A protein surface rich in arginine and lysine poses an awkward chemical problem. These side chains are flexible, charged at the tip and greasy along the stem, so a binder has to accommodate both characters while competing with water. The site here mixes them with polar and hydrophobic residues, on helices and loops of a ribosomal protein eL8/eL30/eS12/Gadd45 domain-containing protein from Limosilactobacillus. All structures and outcomes below are computed, and none has been tested in the laboratory.

The target sequence is: MIKNKRQTMNLLGIARRAQKVVSGEATVLKAIQTQSVRLVFLAQDAGSATSKKFNDKCAYYNVPLNQSFTKLELSQAIGQSRTVIGITQSGFARKFEELLAMD

The starting binder, an antibody Fv, is: VH: QVQLVQSGGGVVQPRRSLRLSCAASGFSLSDYEIHWVRQAPGKGLEWVAVIIGIIDEIYYADSVKGRFTVSRDNSKNTLYLQMNSLRAEDTSVYYCARPPQYSYYDEDDPDEEPTWGQGTLVTVSS VL: QPVLTQPPSASGSPGQRVTISCSGSSSNIGGYDVNWYQQLPGTAPKLLIYSNNKRPSGVPDRFSGSKSGTSASLAISGLQSEDEAVYYCAAFDGSNPFYLVFGGGTKLTVL

Predicted complex (target, then binder):
Amino acid sequence: MIKNKRQTMNLLGIARRAQKVVSGEATVLKAIQTQSVRLVFLAQDAGSATSKKFNDKCAYYNVPLNQSFTKLELSQAIGQSRTVIGITQSGFARKFEELLAMD
Amino acid sequence: QVQLVQSGGGVVQPRRSLRLSCAASGFSLSDYEIHWVRQAPGKGLEWVAVIIGIIDEIYYADSVKGRFTVSRDNSKNTLYLQMNSLRAEDTSVYYCARPPQYSYYDEDDPDEEPTWGQGTLVTVSS
Amino acid sequence: QPVLTQPPSASGSPGQRVTISCSGSSSNIGGYDVNWYQQLPGTAPKLLIYSNNKRPSGVPDRFSGSKSGTSASLAISGLQSEDEAVYYCAAFDGSNPFYLVFGGGTKLTVL
Repeated sequence: MIKNKRQTMNLLGIARRAQKVVSGEATVLKAIQTQSVRLVFLAQDAGSATSKKFNDKCAYYNVPLNQSFTKLELSQAIGQSRTVIGITQSGFARKFEELLAMD
Repeated sequence: QVQLVQSGGGVVQPRRSLRLSCAASGFSLSDYEIHWVRQAPGKGLEWVAVIIGIIDEIYYADSVKGRFTVSRDNSKNTLYLQMNSLRAEDTSVYYCARPPQYSYYDEDDPDEEPTWGQGTLVTVSS
Repeated sequence: QPVLTQPPSASGSPGQRVTISCSGSSSNIGGYDVNWYQQLPGTAPKLLIYSNNKRPSGVPDRFSGSKSGTSASLAISGLQSEDEAVYYCAAFDGSNPFYLVFGGGTKLTVL
């Protein structure tokens, strides 16, 4: 069970409107490799190949990854259908990590 | 129980200043985005400004940039709109508003209810 | 000029269904959720629909919203005299952070 789920989803929307997110597989992969993201949200119901790819890339480039939310939940939070979302600003990333750590 | 209660409107001459207040209850201004939206008599809604409490950032519409300043007093949970160099075209009812949040599929959280203040009329007239 | 385009007026008889359109672009409706507001004379706007098609508590199910591409629609079925109001669509626009845009409003007359 995910504590602070509503607060986390609201913060995703704020981050999107602040233009501090990137989304889409190709865009987020590039952002991981160029160190321009600080935190990645990957849908928990992503396919196994996709999950392996992003978990491996985030581990290699030392980017924190959260996989606690479904594609539907992530998509509703940002208003677009997306499997993966990258947070580009450290201030937002710290706030997300605070909310998620309270699990 | 979430409320935004406004005050500070009135009639003012061009090139003068006026400050509007928007007092929040039932939630903390530091946690939310609050917009200022205005409506000229008989006209539609126009976005004016926003303050984003979580990141402490403020954005303005081009029509008011440099003349209007948003600020807040956290001890009073109150937002202010300082309007300088007022013009006839600034005549409007001014609203402060908290927009709906993306997570509304769970409607049982009263702290997330979108709300508008009651509006404050500002008339700029010589 | 409002960024989102709405018809300036709409009308219907009691019991009928009316729709109000809202046209935008890929930078607003195409990428962000649409909200609808009802404004009765002399009052603040009231949220009627959020997240394209969801109703807040207390809004009757005869109000419905939809979105397709860069357009949105508000439908009011079973039209009643108290539905006479001005209706606004709203969305964020991605050309600037937190840029909130509105339609010009549609004055609904119940005949």

Binder residues carry HC or LC, for heavy or light chain, and are numbered sequentially along each chain. Residues without a prefix belong to the target. Each variant is built on the running best and compared with it, beginning with the starting design.

We begin with LC Gly94→Tyr + LC Phe98→Gly, and predicted binding worsens sharply. Both sit in CDR-L3, where LC Gly94 makes a backbone hydrogen bond to Gln19, and LC Phe98 packs against Ile14, Arg17 and Ala18 while bonding backbone to backbone with Arg17. The variant has no reliable pose. Either added bulk or the missing ring could be responsible.

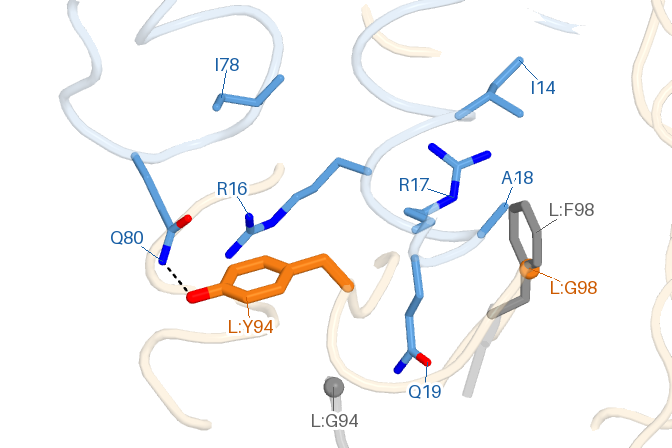
LC Gly94→Tyr and LC Phe98→Gly near Ile14, Arg17, Ala18 and Gln19, with old side chains gray, new ones orange and target residues blue. In every panel, a dashed line is a polar contact in that particular model; the discussion ignores those that don't recur across predictions.

The HC Glu33→Asp + LC Gly94→Tyr variant is expected to associate far less readily than the running best. HC Glu33, in CDR-H1, forms a salt bridge with Arg17. Aspartate keeps the charge but is one carbon shorter and may not reach. With no dependable pose, and the tyrosine present again, the cause stays open.

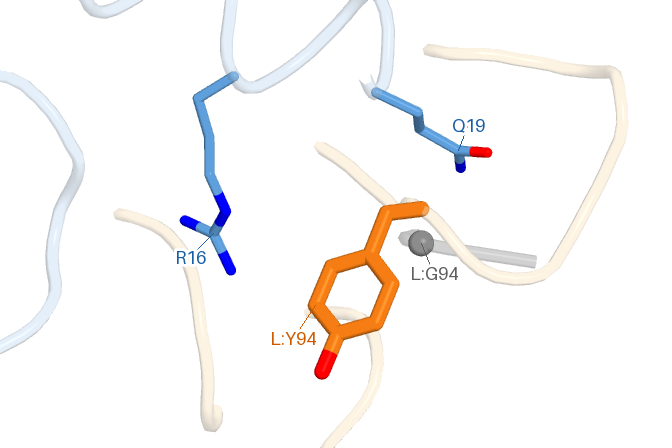
LC Gly94→Tyr beside Arg16 and Gln19, with the variant overlaid on the earlier pose.

For HC Asp109→Glu + LC Phe98→Glu, binding probably deteriorates greatly. HC Asp109, in CDR-H3, pairs with Arg6, and the variant finds no convincing placement. A carboxylate at LC 98 might seem attractive near Arg17, but burying it against Ile14 and Ala18 would plausibly cost much of its hydration.

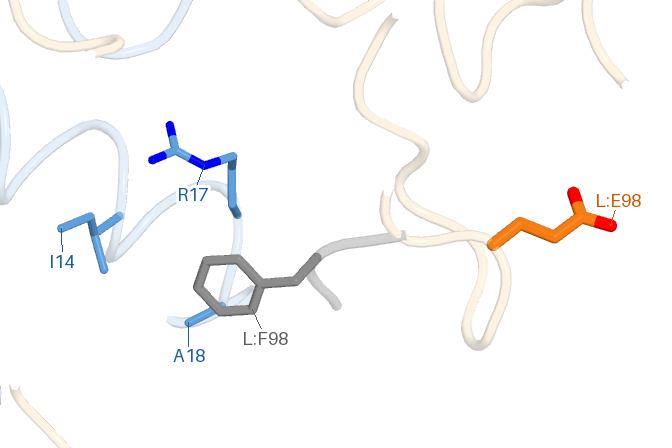
LC Phe98→Glu near Ile14, Arg17 and Ala18, with the variant overlaid on the earlier pose.

With HC Glu33→Tyr + LC Gly94→His, modelled binding falls steeply. Tyrosine cannot reproduce the salt bridge to Arg17, histidine adds a ring beside Gln19, and no trustworthy pose emerges. Glycine can adopt backbone angles that other residues resist, which may matter at LC 94, though it is never substituted alone.

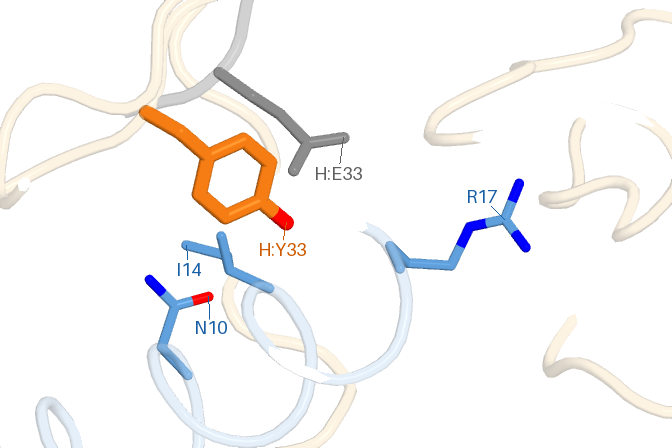
HC Glu33→Tyr with Asn10, Ile14 and Arg17.

HC Glu112→Ser + LC Gly31→Glu gives a variant predicted to associate less readily. The CDR-H3 substitution trades a glancing contact with Asn10 for one with Arg6. In CDR-L1, LC Glu31 keeps the backbone hydrogen bond to Arg16 but adds no salt bridge. Despite new contacts with Gln7 and Ile14, the loss of LC Phe98's backbone bond to Arg17 and LC Pro97's packing on Gln19 may decide the result.

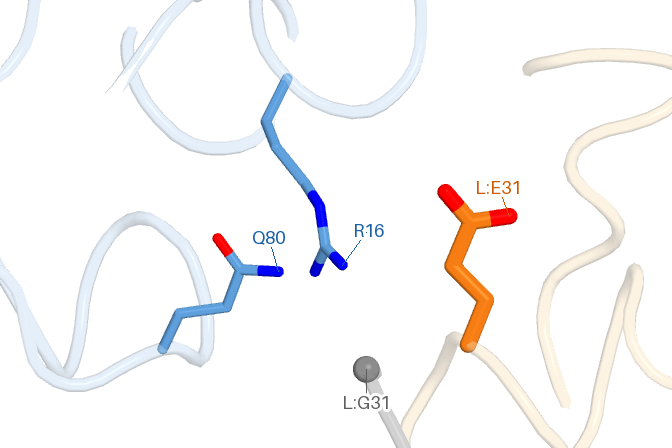
LC Gly31→Glu beside Arg16 and Gln80.

For HC Tyr102→Gln + LC Lys54→Leu, binding is likely to deteriorate markedly. HC Tyr102, in CDR-H3, rests on Ala77, whereas glutamine only grazes Gln76, and the binder shifts. LC 54, in CDR-L2, makes no lasting contact in either form, so lost aromatic packing is the likelier explanation.

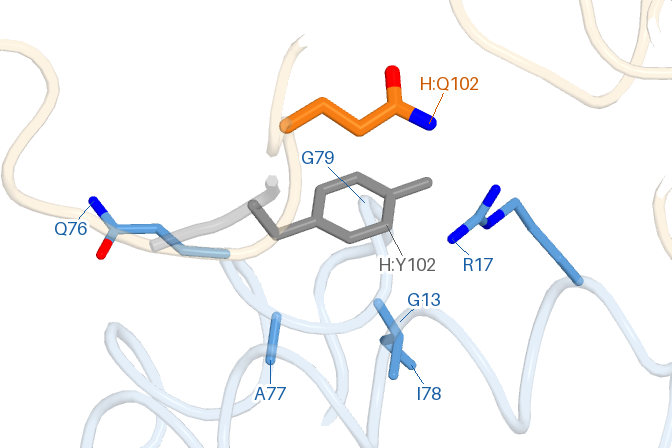
HC Tyr102→Gln near Arg17, Gln76 and Ala77.

Under HC Tyr102→Trp + LC Gly31→Tyr, predicted binding worsens. The tryptophan lies against Arg16 and Arg17 instead of Ala77, and LC Tyr31 packs on Gln19 instead of bonding to Arg16. The shifted binder gains contacts with Gln7, Asn10 and Ile14, but loses LC Tyr32 on Arg16, LC Gly94 on Gln19 and HC Ile54 on Lys95. Larger rings apparently displace useful interactions.

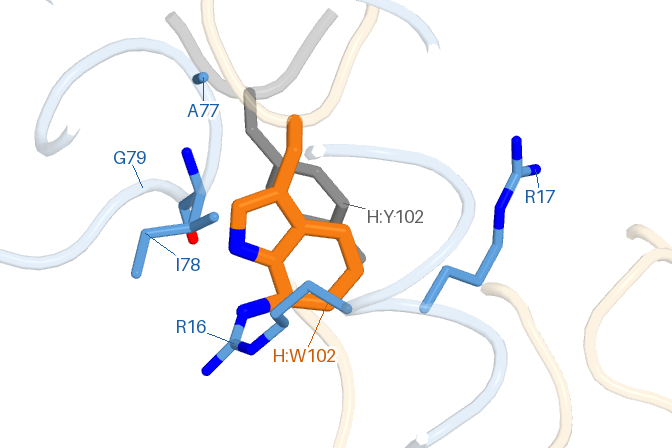
HC Tyr102→Trp near Arg16, Arg17 and Ala77, with the old binder overlaid on the new pose.

The HC Glu107→Gly + LC Phe98→Met variant is expected to associate more readily, and it becomes the running best. HC 107, in CDR-H3, has no stable contact before or after. Methionine gives up Ile14 but retains the packing on Arg17 and Ala18 and the backbone bond to Arg17. HC Ile52 now covers Ile14, and LC Tyr32 reaches Arg17. A flexible hydrophobic chain may let these neighbours settle, although the glycine could also contribute.

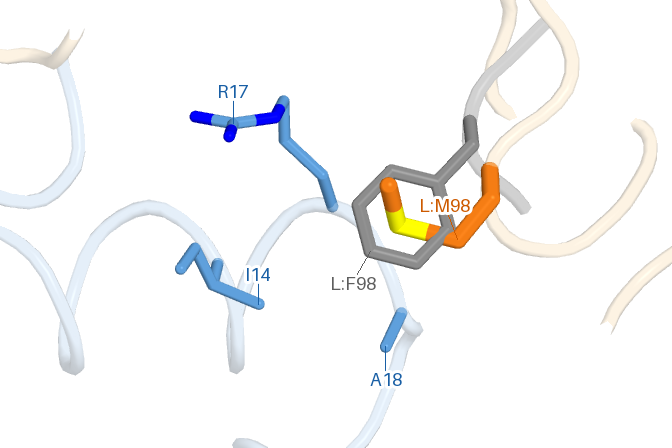
LC Phe98→Met with Ile14, Arg17 and Ala18.

For HC Asp109→Phe + LC Pro97→Gly, binding probably deteriorates severely. HC 109 has no regular partner in the running best, and phenylalanine finds none. LC Pro97 packs on Ala18 and Gln19, but glycine loses both. The pose moves and LC Met98 lets go of Arg17, suggesting that the rigid proline helps hold CDR-L3 in shape.

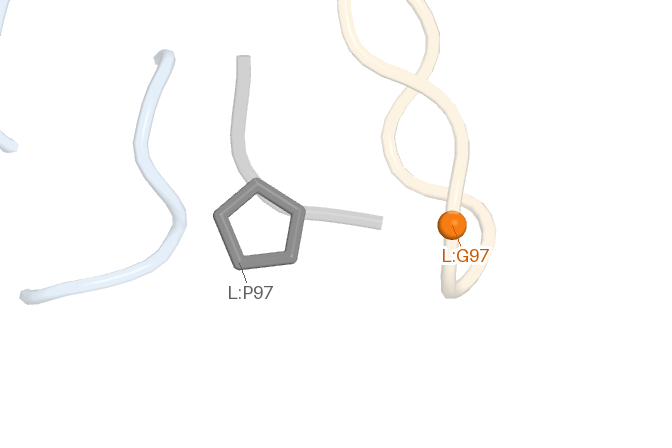
LC Pro97→Gly, with the old binder overlaid on the new pose and no target residue near enough to draw.

With HC Asp109→Gly + LC Tyr32→Phe, predicted binding holds, and the running best stays as it is. HC 109 still lacks a steady contact, while phenylalanine lies against Arg16 and Arg17 just as tyrosine does. The ring seems to do the work at this CDR-L1 position, with the hydroxyl dispensable.

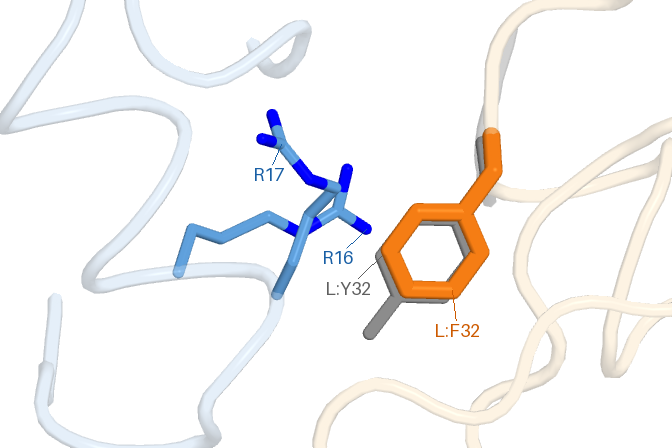
LC Tyr32→Phe with Arg16 and Arg17.

HC Tyr59→Met + LC Tyr32→Lys yields a variant modelled to associate far less readily. HC Tyr59, in CDR-H2, only brushes Ala18 and Lys20. Lysine at LC 32 replaces a ring with a positive charge beside two arginines. Repulsion is a reasonable suspect, but there is no reliable pose to inspect.

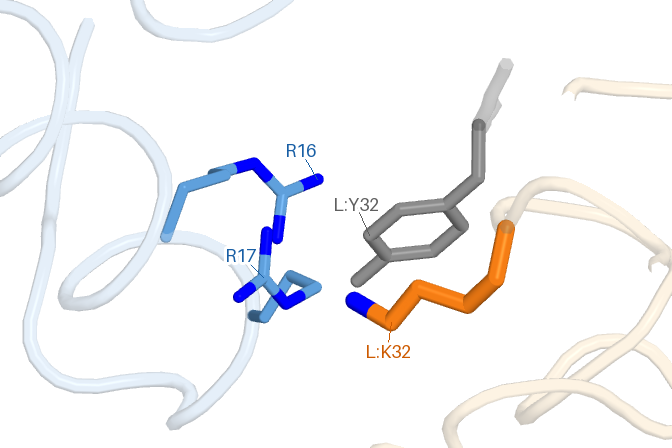
LC Tyr32→Lys with Arg16 and Arg17.

For HC Glu112→Tyr + LC Gly31→Met, binding is expected to deteriorate greatly, and no credible pose remains. HC Glu112 makes no persistent contact, and LC Gly31 meets Arg16 through its backbone. Added bulk or the loss of a negative charge may matter, but the contacts cannot tell us.

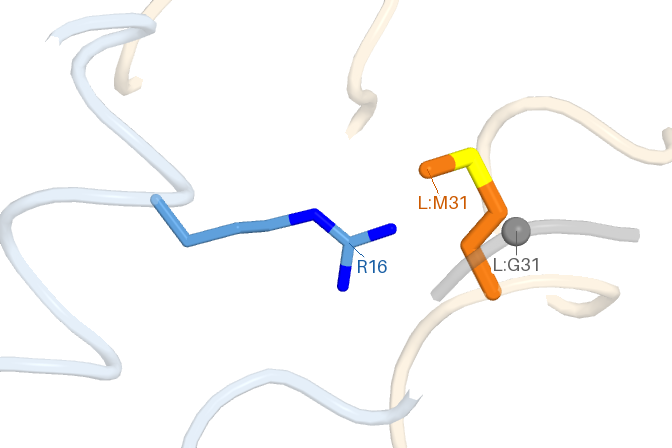
LC Gly31→Met beside Arg16.

Following HC Gln101→His + LC Phe92→Leu, computed binding drops sharply. HC Gln101, in CDR-H3, packs and hydrogen-bonds with Asn10, and LC Phe92, in CDR-L3, lies against Arg17. The variant has no well-defined pose. Histidine changes the bonding geometry and leucine lacks the flat face that suits arginine, so either could hurt.

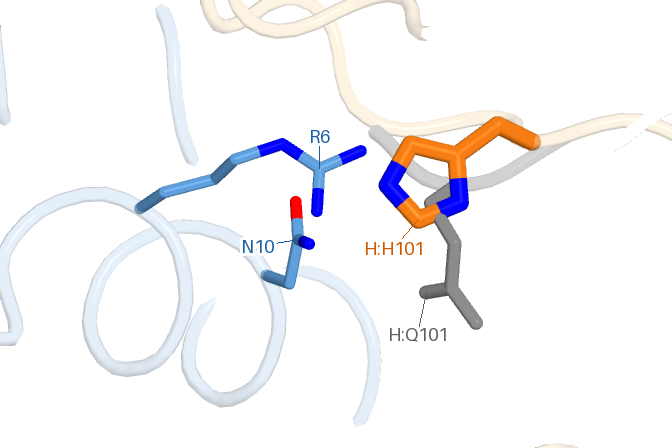
HC Gln101→His near Arg6 and Asn10.

The HC Glu112→Arg + LC Phe92→Glu variant is predicted to associate much less readily, without a dependable pose. Arginine at the non-contacting HC 112 brings positive charge toward a basic surface. Glutamate at LC 92 removes the ring from Arg17, which already has HC Glu33 as a partner, so another acid may offer little.

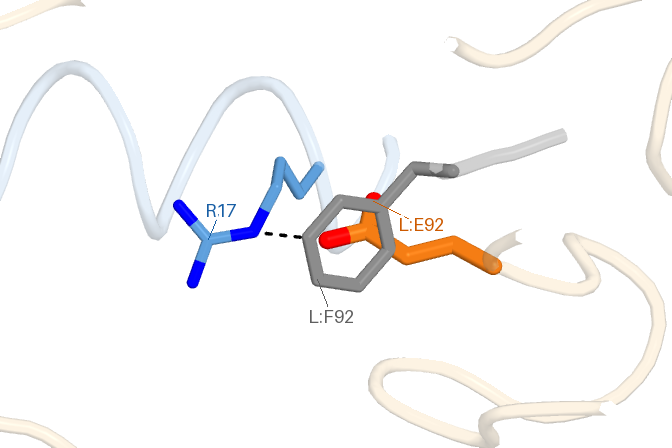
LC Phe92→Glu beside Arg17.

For HC Tyr102→Gly + LC Pro97→Phe, binding probably deteriorates. The backbone hydrogen bond from HC Tyr102 to Asn10 gives way to fleeting contacts with Asn10 and Arg17, and LC Phe97 fails to take over the proline's packing. The binder shifts, and HC Gln101 loses its bond to Asn10 too. New CDR-H2 packing on Ala18, Gln89 and Gly91 apparently cannot compensate.

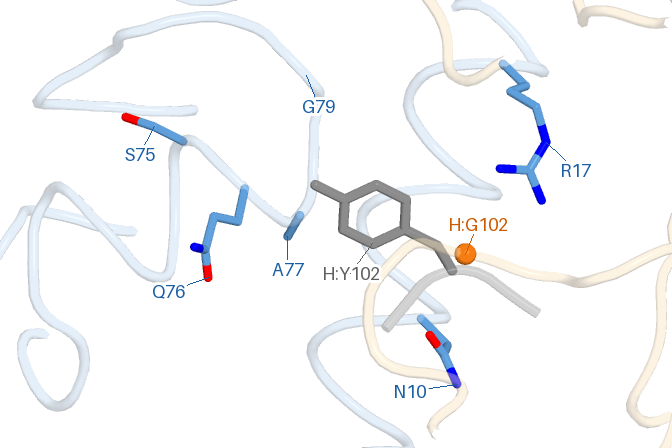
HC Tyr102→Gly near Asn10, Arg17 and Ala77.

With HC Tyr104→Gly + LC Gly31→Ala, predicted binding improves, making this the running best. HC Tyr104, in CDR-H3, packs on Lys5, Met9 and Glu73, whereas glycine merely skims Gln76. LC Ala31 keeps the backbone bond to Arg16. As the pose shifts, HC Asp31 gains a salt bridge with Lys95, HC Ile54 packs on Phe92 and HC Ile55 on Gln89, while some contacts with Ile14, Gln89 and Arg17 lapse. Removing the ring may permit better seating, but the alanine's share cannot be separated.

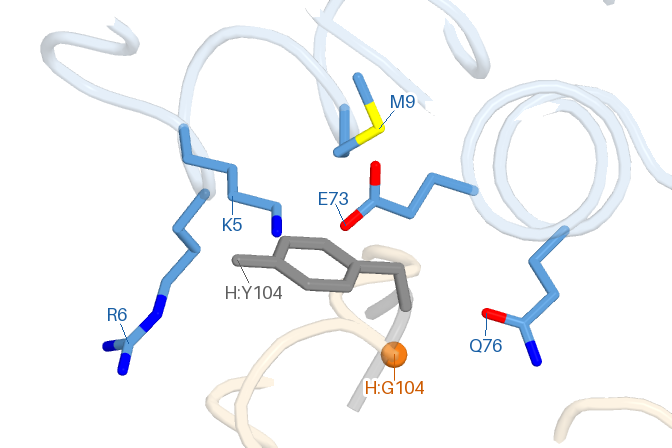
HC Tyr104→Gly near Lys5, Met9, Glu73 and Gln76.

The HC Tyr102→Gly + LC Pro97→Gly variant is expected to associate far less readily. HC 102 loses Asn10 and Ala77, and LC 97 loses Ala18 and Gln19. The displaced binder gains contacts with Arg17 but forfeits the Lys95 salt bridge, HC Ile54's packing on Phe92 and LC Asn96's backbone bond to Gln19. Two glycines may leave both loops too loose.

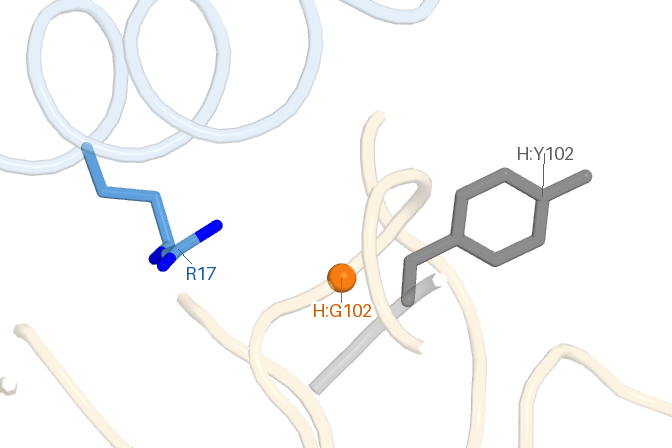
HC Tyr102→Gly near Arg17, with the old binder overlaid on the new pose.

For HC Gly104→Glu + HC Asp109→Pro, binding probably deteriorates. Where glycine only skims Gln76, glutamate forms a salt bridge with Lys5 but also comes close to Glu73. That repulsion may cancel the benefit. The proline makes no lasting contact, though it could constrain CDR-H3.

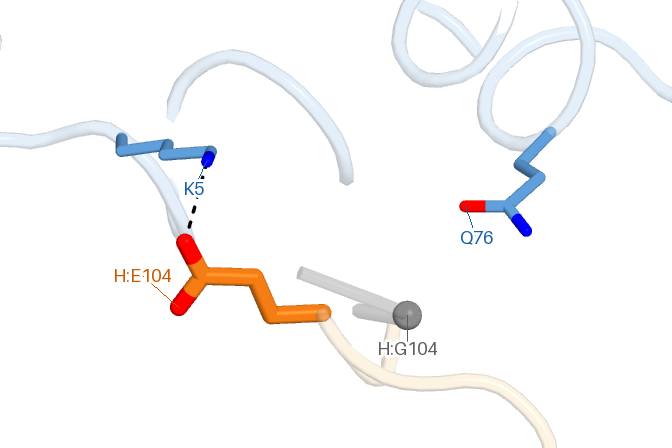
HC Gly104→Glu with Lys5 and Gln76.

The best design overall carries HC Tyr104→Gly + HC Glu107→Gly + LC Gly31→Ala + LC Phe98→Met. It is predicted to bind far better than the start, with a confidently modelled interface.

Its sequence is: VH: QVQLVQSGGGVVQPRRSLRLSCAASGFSLSDYEIHWVRQAPGKGLEWVAVIIGIIDEIYYADSVKGRFTVSRDNSKNTLYLQMNSLRAEDTSVYYCARPPQYSGYDGDDPDEEPTWGQGTLVTVSS VL: QPVLTQPPSASGSPGQRVTISCSGSSSNIGAYDVNWYQQLPGTAPKLLIYSNNKRPSGVPDRFSGSKSGTSASLAISGLQSEDEAVYYCAAFDGSNPMYLVFGGGTKLTVL

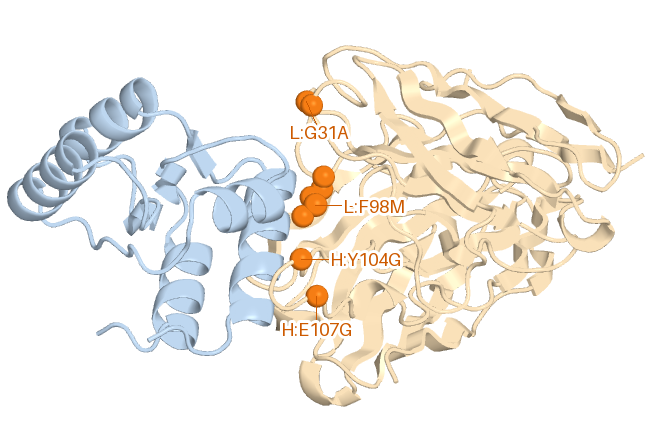
The final complex, with the target pale blue, the binder pale orange and side chains that differ from the start as orange spheres.

The predictions favor a close grip on the stretch from Arg16 to Gln19, although paired substitutions make each position's role an inference. Arg17 takes a glutamate at HC 33 and an aromatic ring at LC 92, while Arg16 takes tyrosine or phenylalanine at LC 32. LC 98 suits a hydrophobic residue such as methionine, which in the final model covers Ile14, Arg17 and Ala18 and bonds to the Arg17 backbone. Small residues at LC 31 and LC 94 supply backbone bonds to Arg16 and Gln19, and proline at LC 97 packs on Ala18 and Gln19.

Around this centre, the models favor HC Gln101 and HC Tyr102 at Asn10, with the tyrosine also on Ala77, and HC Tyr105 against Lys5, Arg6 and Met9. The CDR-H2 isoleucines cover Ala18 and the patch around Phe92, while acids at HC 31 and HC 57 meet Lys95 and Lys20. Glycine is preferred at HC 104.

The predictions argue against bulk at LC 31 or LC 94, replacing HC Tyr102 or LC Pro97, positive charge beside the arginines, and acids that displace hydrophobic packing or approach Glu73. On this basic surface, a negative charge appears useful only where its immediate neighbours suit it.